# Side-chain swaps in a minibinder against a Knr4/Smi1-like protein

The target is a Knr4/Smi1-like domain-containing protein.

Target sequence: MSMEFYKQTGFWKKSTQYKPGEPLTNEKLIKVEEHLGRQLPASYVTLMKAQNGGELKHRYVLFEDGEAAIIPYFYEVDLDHGIGLTPVFIEECGLPEGLVLLTGDLHSWLALDYRKSKDPSVVYISEDESESGLWEEYPLALTFSEFTARLFRKEG

Starting binder: MTEEERRRDAPLPPETRRLLIDTLLGRGQSLEATMRFANLSPEQAREYIREVKRVRREERAAQ

Backbone model:
Amino acid sequence: MSMEFYKQTGFWKKSTQYKPGEPLTNEKLIKVEEHLGRQLPASYVTLMKAQNGGELKHRYVLFEDGEAAIIPYFYEVDLDHGIGLTPVFIEECGLPEGLVLLTGDLHSWLALDYRKSKDPSVVYISEDESESGLWEEYPLALTFSEFTARLFRKEG
Amino acid sequence: MTEEERRRDAPLPPETRRLLIDTLLGRGQSLEATMRFANLSPEQAREYIREVKRVRREERAAQ
């Protein structure tokens, strides 16, 4: 497998059936941060202001042990949808408090982790197959910017 | 895409609802279904998550 890493341009896939959310304004950002009780990383906000969610062009990330996860899509920044659903997901799925869920499919999640600092790390969380409601956590990066540098696409 | 298509409060067609629930139950991974899940309202999200958990419990009980 040949890996092409994200190099600070072309984060979003150009064409998609699923349109991103409304453009992210400063007014919306403030309201969403108040709703979540967290300040979002500047590097994440920059990407979301360029396009408010959607499909990633570089959708794979390696764990420290060399296994890969697929992160195909980022939720929009919004109060009632996307990352604004974080409180709903935490409550209904029994996830730990102190997270902002950037994307997920109910069985696995990519999250900003605020449990140790107001400057969040990035963690991948997956459900234990042997026991529903038990979540395994896999640290990915100390910052969101560091996380994006580890995203890659497969060369065919 | 129109602004109304971006408003995601409308009920899903029955076939799409079934595909979403089946995907969330782990019977097939679909980017389309995952993206639609992320665009549900809070009440719709609660409904679908609780339905998936209910089905999982019933399936385990039948083993």

All structures and binding changes here are computed predictions, not experimental observations.

## Helices 2, 3 and 4

The first trial is E32D, in binder helix 3, where E32 only grazes target Y18. The variant should bind about as well as its parent, the starting design, which stays. D32 grazes the same ring, so the length of this acid probably matters little.

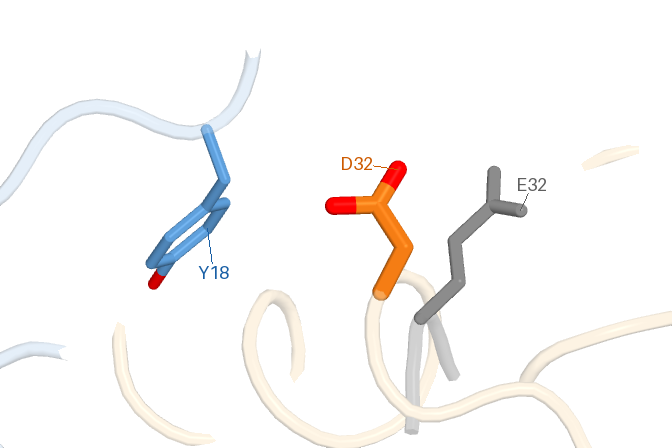
E32D beside target Y18, with the old side chain gray, the new one orange and target residues blue. These views use one predicted model apiece and draw its polar contacts as dashes; the text follows the consensus of the predictions, so the two can differ.

Next is I49M, in helix 4, where I49 nestles against target F89, E92, C93 and L106. The predicted effect on binding is negative, and the swap is dropped. The model cannot place this variant reliably. Methionine is still hydrophobic, but this patch may prefer a compact, branched shape.

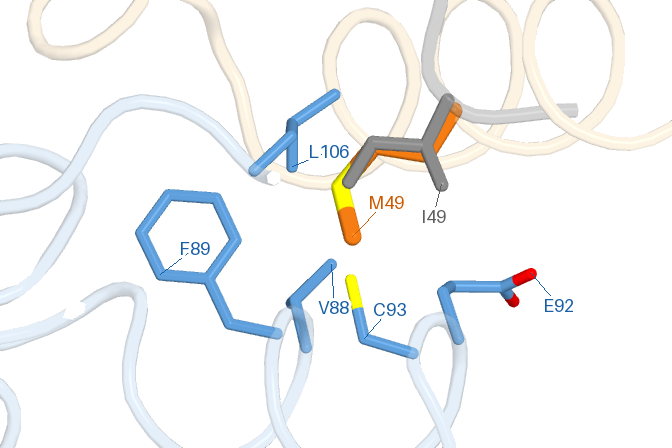
I49M with target V88, F89, E92, C93 and L106.

E32P, F37P and R50E come together. Besides the marginal E32, they replace F37, which rests against target F89, and R50, which forms a salt bridge with target E92. Of the two designs, the better predicted binder is the parent. The variant has no dependable docking. Prolines could disrupt helix 3 and E50 could repel target E92, but the causes cannot be separated.

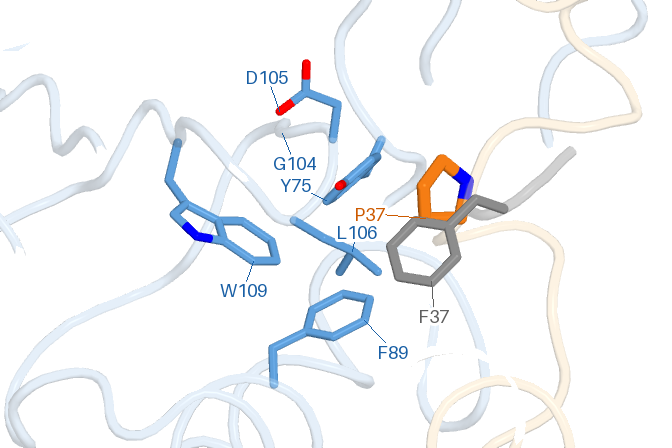
F37P with nearby target residues, including F89, D105 and L106.

E32Q revisits the glutamate at the edge of target Y18. Relative to the parent, it is predicted to bind about the same, and is not kept. Q32 brushes target Q17 instead, suggesting that the charge here is dispensable too.

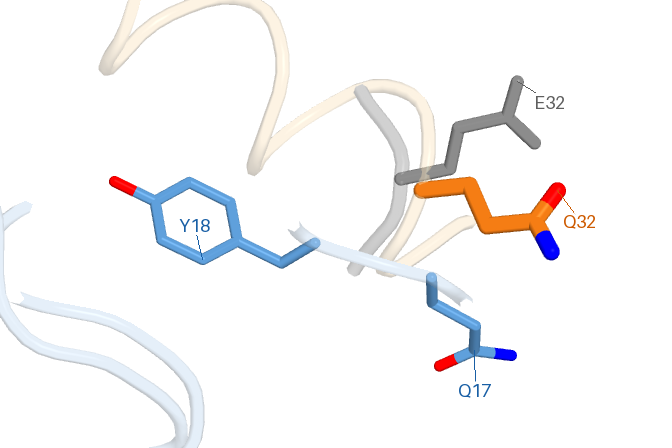
E32Q beside target Q17 and Y18.

The next trial combines L24I, E32D and R50H. L24, in helix 2, touches target L106 and hydrogen-bonds to target H107 through its backbone; E32 skims target Y18, and R50 pairs with target E92. Judged against the parent, the modelled hold is looser, so the parent stays. The variant's placement is uncertain. Since E32D is neutral alone, suspicion falls on the altered branching at 24, the weakened charge at 50, or both.

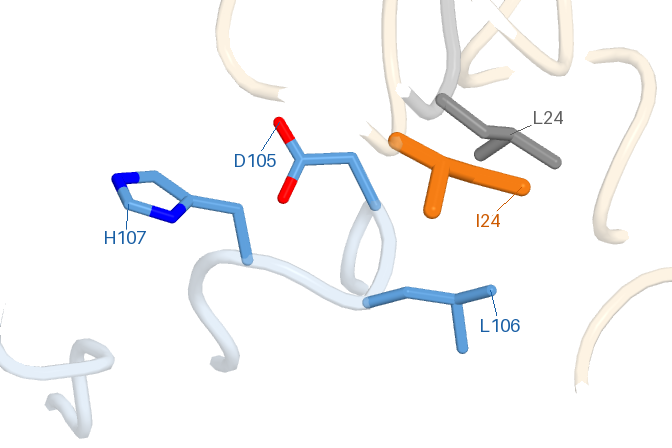
L24I with target D105, L106 and H107.

R36V replaces a helix 3 arginine that just reaches target Y18. It seems not to matter for predicted binding and is left behind. V36 makes no lasting target contact. The binder's R8 salt bridge, L24 hydrogen bond and M35 contact with target E55 also disappear, and the contacts don't explain why that costs nothing evident.

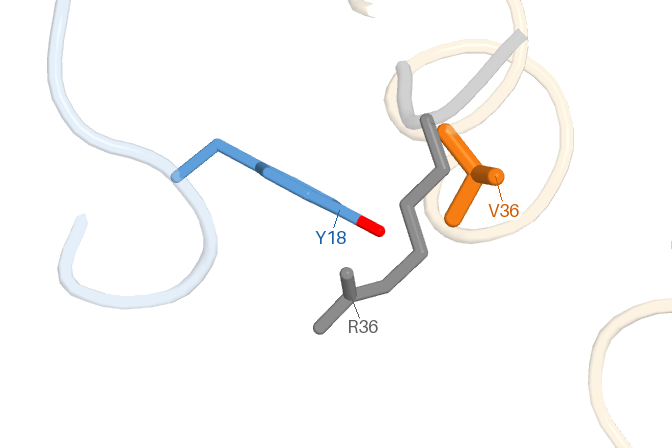
R36V near target Y18.

## The N-terminal region and the helical face

R8Q changes a binder loop residue that forms a salt bridge with target E76. The variant should bind about as tightly as the parent, which remains. Q8 has no stable target partner, and binder R56 loses its hydrogen bond to target H107. An exposed salt bridge competes with water, which may be why this one is expendable.

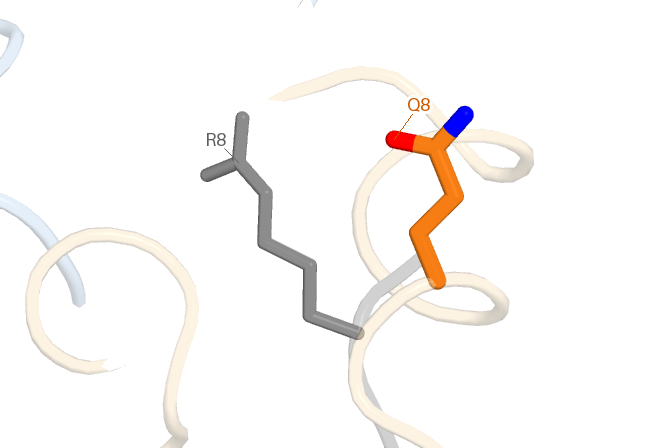
R8Q, with the old binder laid onto the new pose and no target residue close enough to draw.

R6K, M35E and R46L follow. R6, in helix 1, has no consistent target contact; M35, in helix 3, lies against target Y18, E55 and Y73; R46, in helix 4, lies along target V88 and E92. The computed effect is negative, and all are discarded. No clear binding mode emerges. Possibly E35 repels target E55, or L46 lacks the charge that suits target E92.

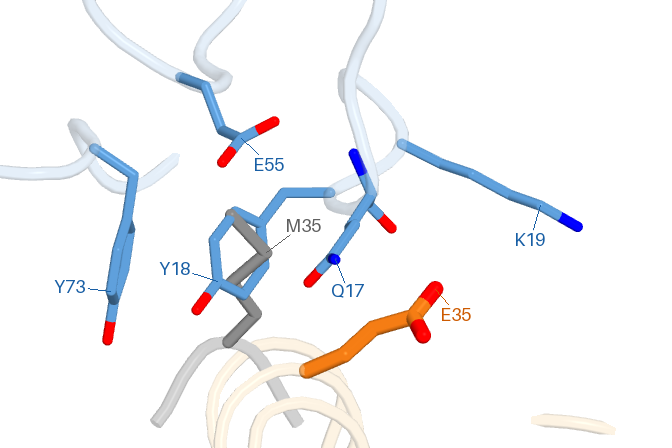
M35E with target Q17, Y18, K19, E55 and Y73.

R6D and I49W pair a swap at the uninvolved R6 with one at the isoleucine against target F89, E92, C93 and L106. The parent is the better predicted binder and stays. The model cannot settle on a complex. Tryptophan may be too bulky, which would agree with I49M, although R6D is not tested separately.

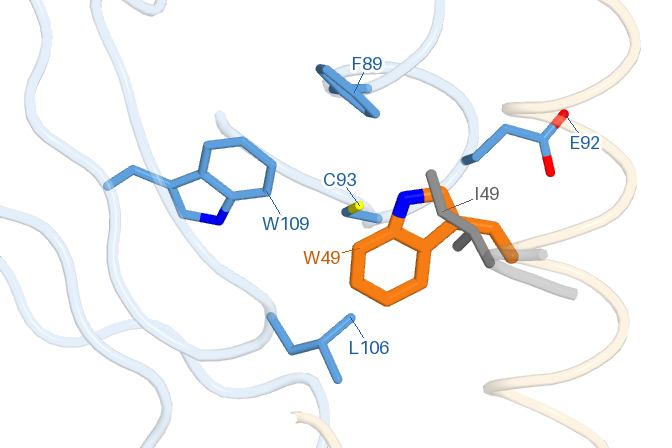
I49W with target F89, E92, C93, L106 and W109.

A45G removes a helix 4 methyl group that lightly touches target L85 and V88. Relative to the parent, it is expected to bind worse, and is dropped. The bound arrangement becomes uncertain. Glycine tends to destabilize helices, so the cost may lie in the fold as much as in that small contact.

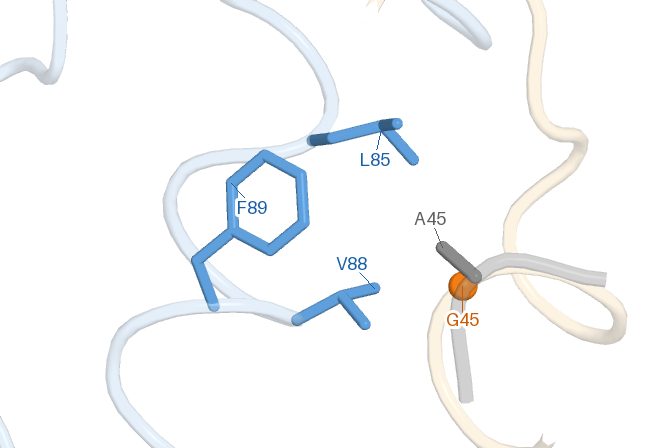
A45G with target L85, V88 and F89.

## The ends of helices 3 and 4

A38S and N39R sit at the end of helix 3. A38 touches target Y75 and makes a backbone-to-backbone hydrogen bond with target G82, while N39 only skims target E76 and H81. The variant's predicted hold is firmer, and it becomes the parent.

S38 keeps alanine's contacts. R39 forms a salt bridge with target E76 and hydrogen-bonds to target Y73 and the K19 backbone. The backbones of binder R39 and L40 bond to target H81, and that of binder G26 to target H107, though binder M35 and R50 each lose some packing. Arginine's reach and charge plausibly suit this acidic, carbonyl-lined spot, but neither swap is isolated.

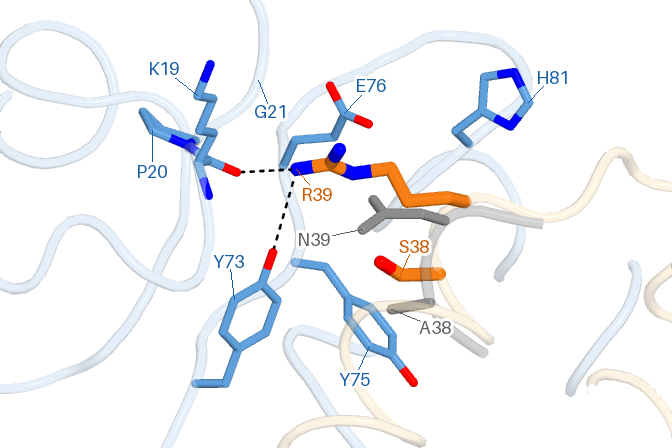
A38S and N39R with target residues including K19, Y73, Y75, E76 and H81.

R60H changes a late helix 4 residue on the fringe of the target's E129 to S132 loop. It seems to make no difference to modelled binding and is not carried forward. H60 has no persistent target contact, so the arginine probably contributes little.

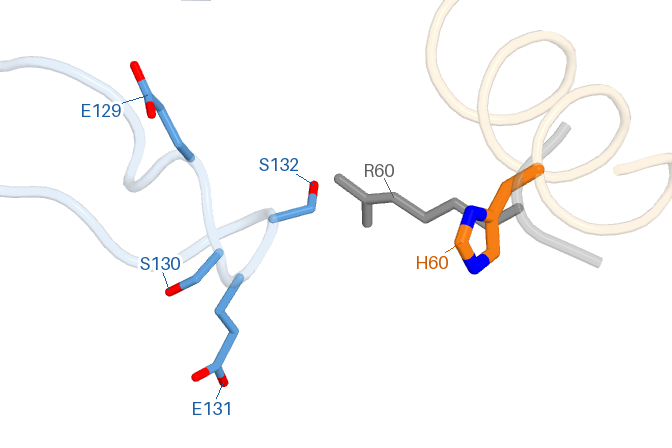
R60H near target E129, S130, E131 and S132.

## Helix 3 and the binder's loops

M35N replaces the methionine that now leans on target Y18 and Y73. This variant should bind more tightly than the parent, and takes its place. N35 still touches target Y18 and adds a hydrogen bond to the target's K19 backbone. Nearby, binder S38 hydrogen-bonds to target Y18 and binder T34 meets that ring, while binder L31 shifts toward target Q17 and the G26 bond is lost. A short, neutral amide may fit best because it can satisfy exposed backbone without bringing an acid near target E55.

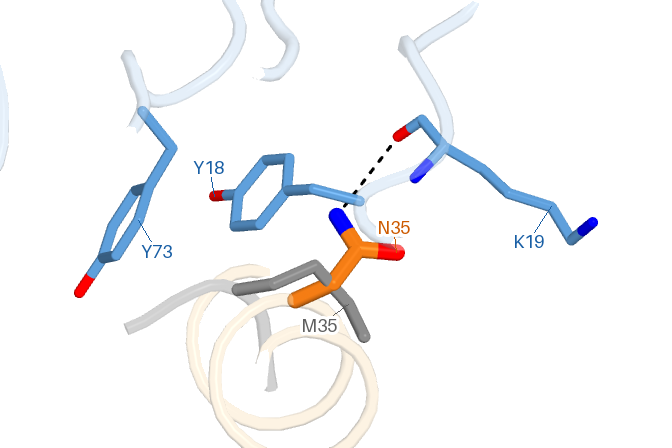
M35N with target Y18, K19 and Y73.

Next come R39M and L40F. In the parent, R39 bonds to the target's K19 and P20 backbone and pairs with target E76; both R39 and the loop residue L40 bond to target H81 through their backbones. The predicted effect is negative, so neither swap is kept. The backbone bonds survive, but M39 has none of arginine's side-chain interactions, and binder T34 leaves target Y18. Losing that polar network is the likeliest cause, though F40 may contribute.

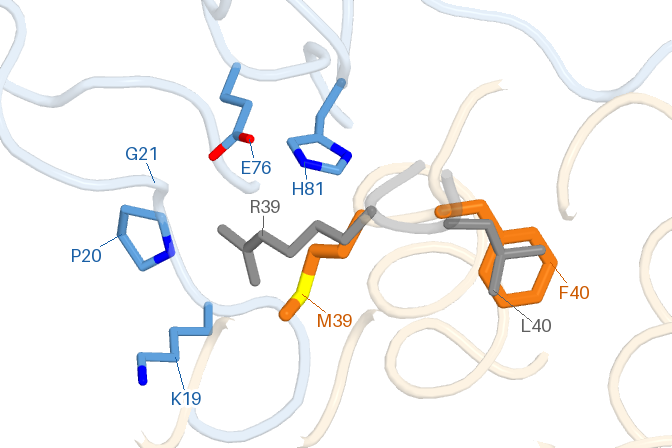
R39M and L40F with target K19, P20, G21, E76 and H81.

P13S, Q29D and T34L are tried together. P13 and Q29 lie in loops without steady target partners, while T34, in helix 3, now touches target Y18 and Y73. Of the two designs, the better predicted binder is the variant, which becomes the parent. S13 and D29 make no stable contacts either, L34 retains only target Y73, and binder A45 loses packing with target L85. The contacts don't explain the gain. Leucine favors helices more than threonine does, but no single swap can be credited.

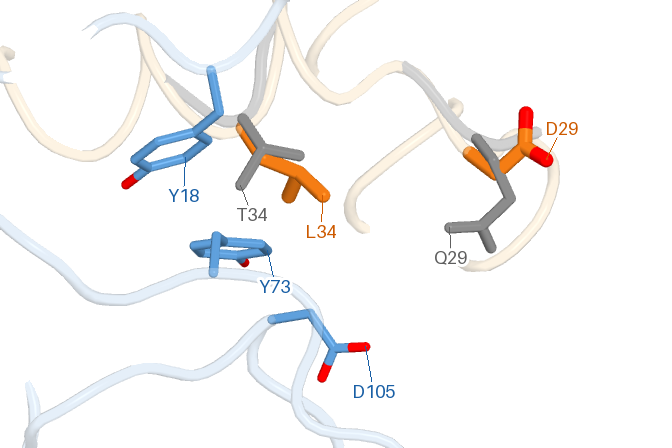
T34L and Q29D with target Y18, Y73 and D105.

E32A and E51I replace a glutamate that now brushes target Q17 and a helix 4 glutamate with no regular target contact. Relative to the parent, the pair is expected to bind worse and is dropped. A32 still brushes target Q17, and I51 finds no partner. Elsewhere, binder L24 loses target L106 and H107, and binder R50 loses packing with target E92, while binder Y48 and I49 gain contacts with target L106 and C93, respectively. This suggests an indirect shift in how the helices sit.

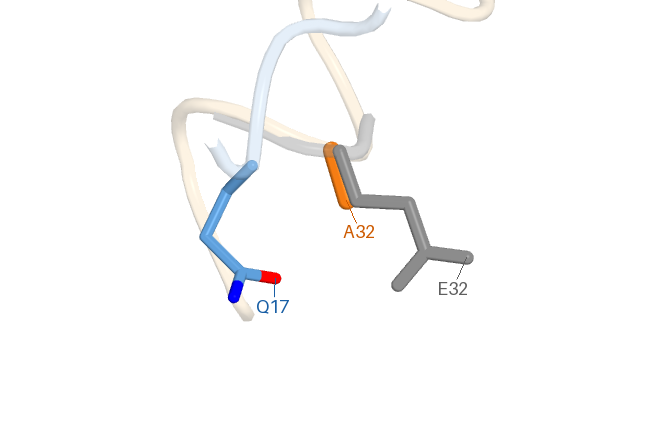
E32A beside target Q17.

## What the target wants

The best design carries P13S, Q29D, T34L, M35N, A38S and N39R. It is predicted to bind far better than the start, with a confidently modelled interface.

Final binder: MTEEERRRDAPLSPETRRLLIDTLLGRGDSLEALNRFSRLSPEQAREYIREVKRVRREERAAQ

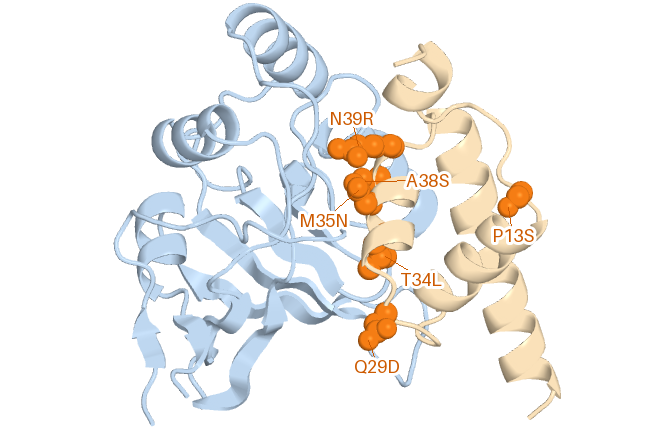
The final complex, with the target pale blue, the binder pale orange and side chains that differ from the start as orange spheres.

The predictions favor hydrophobic binder residues over target F89 and L106: L24, F37, V52 and the compact, branched I49. Binder L31 and L34 cover target Y73. At the end of helix 3 they favor polar side chains: asparagine at 35 for the target's K19 backbone, a small residue at 38 beside target Y18 and Y75, and arginine at 39 for target E76 and nearby carbonyls. Along helix 4, the basic R46, R50 and K53 meet target E92, and R56 meets target E127, though none is tested alone.

Binder positions 8, 32, 36 and 60 tolerate the single swaps tried. The predictions argue against methionine at 49 and glycine at 45. With less certainty, since these come in combinations, they also discourage tryptophan at 49, prolines in helix 3, an acid at 35, isoleucine at 24 or 51, and giving up the arginines at 39, 46 and 50.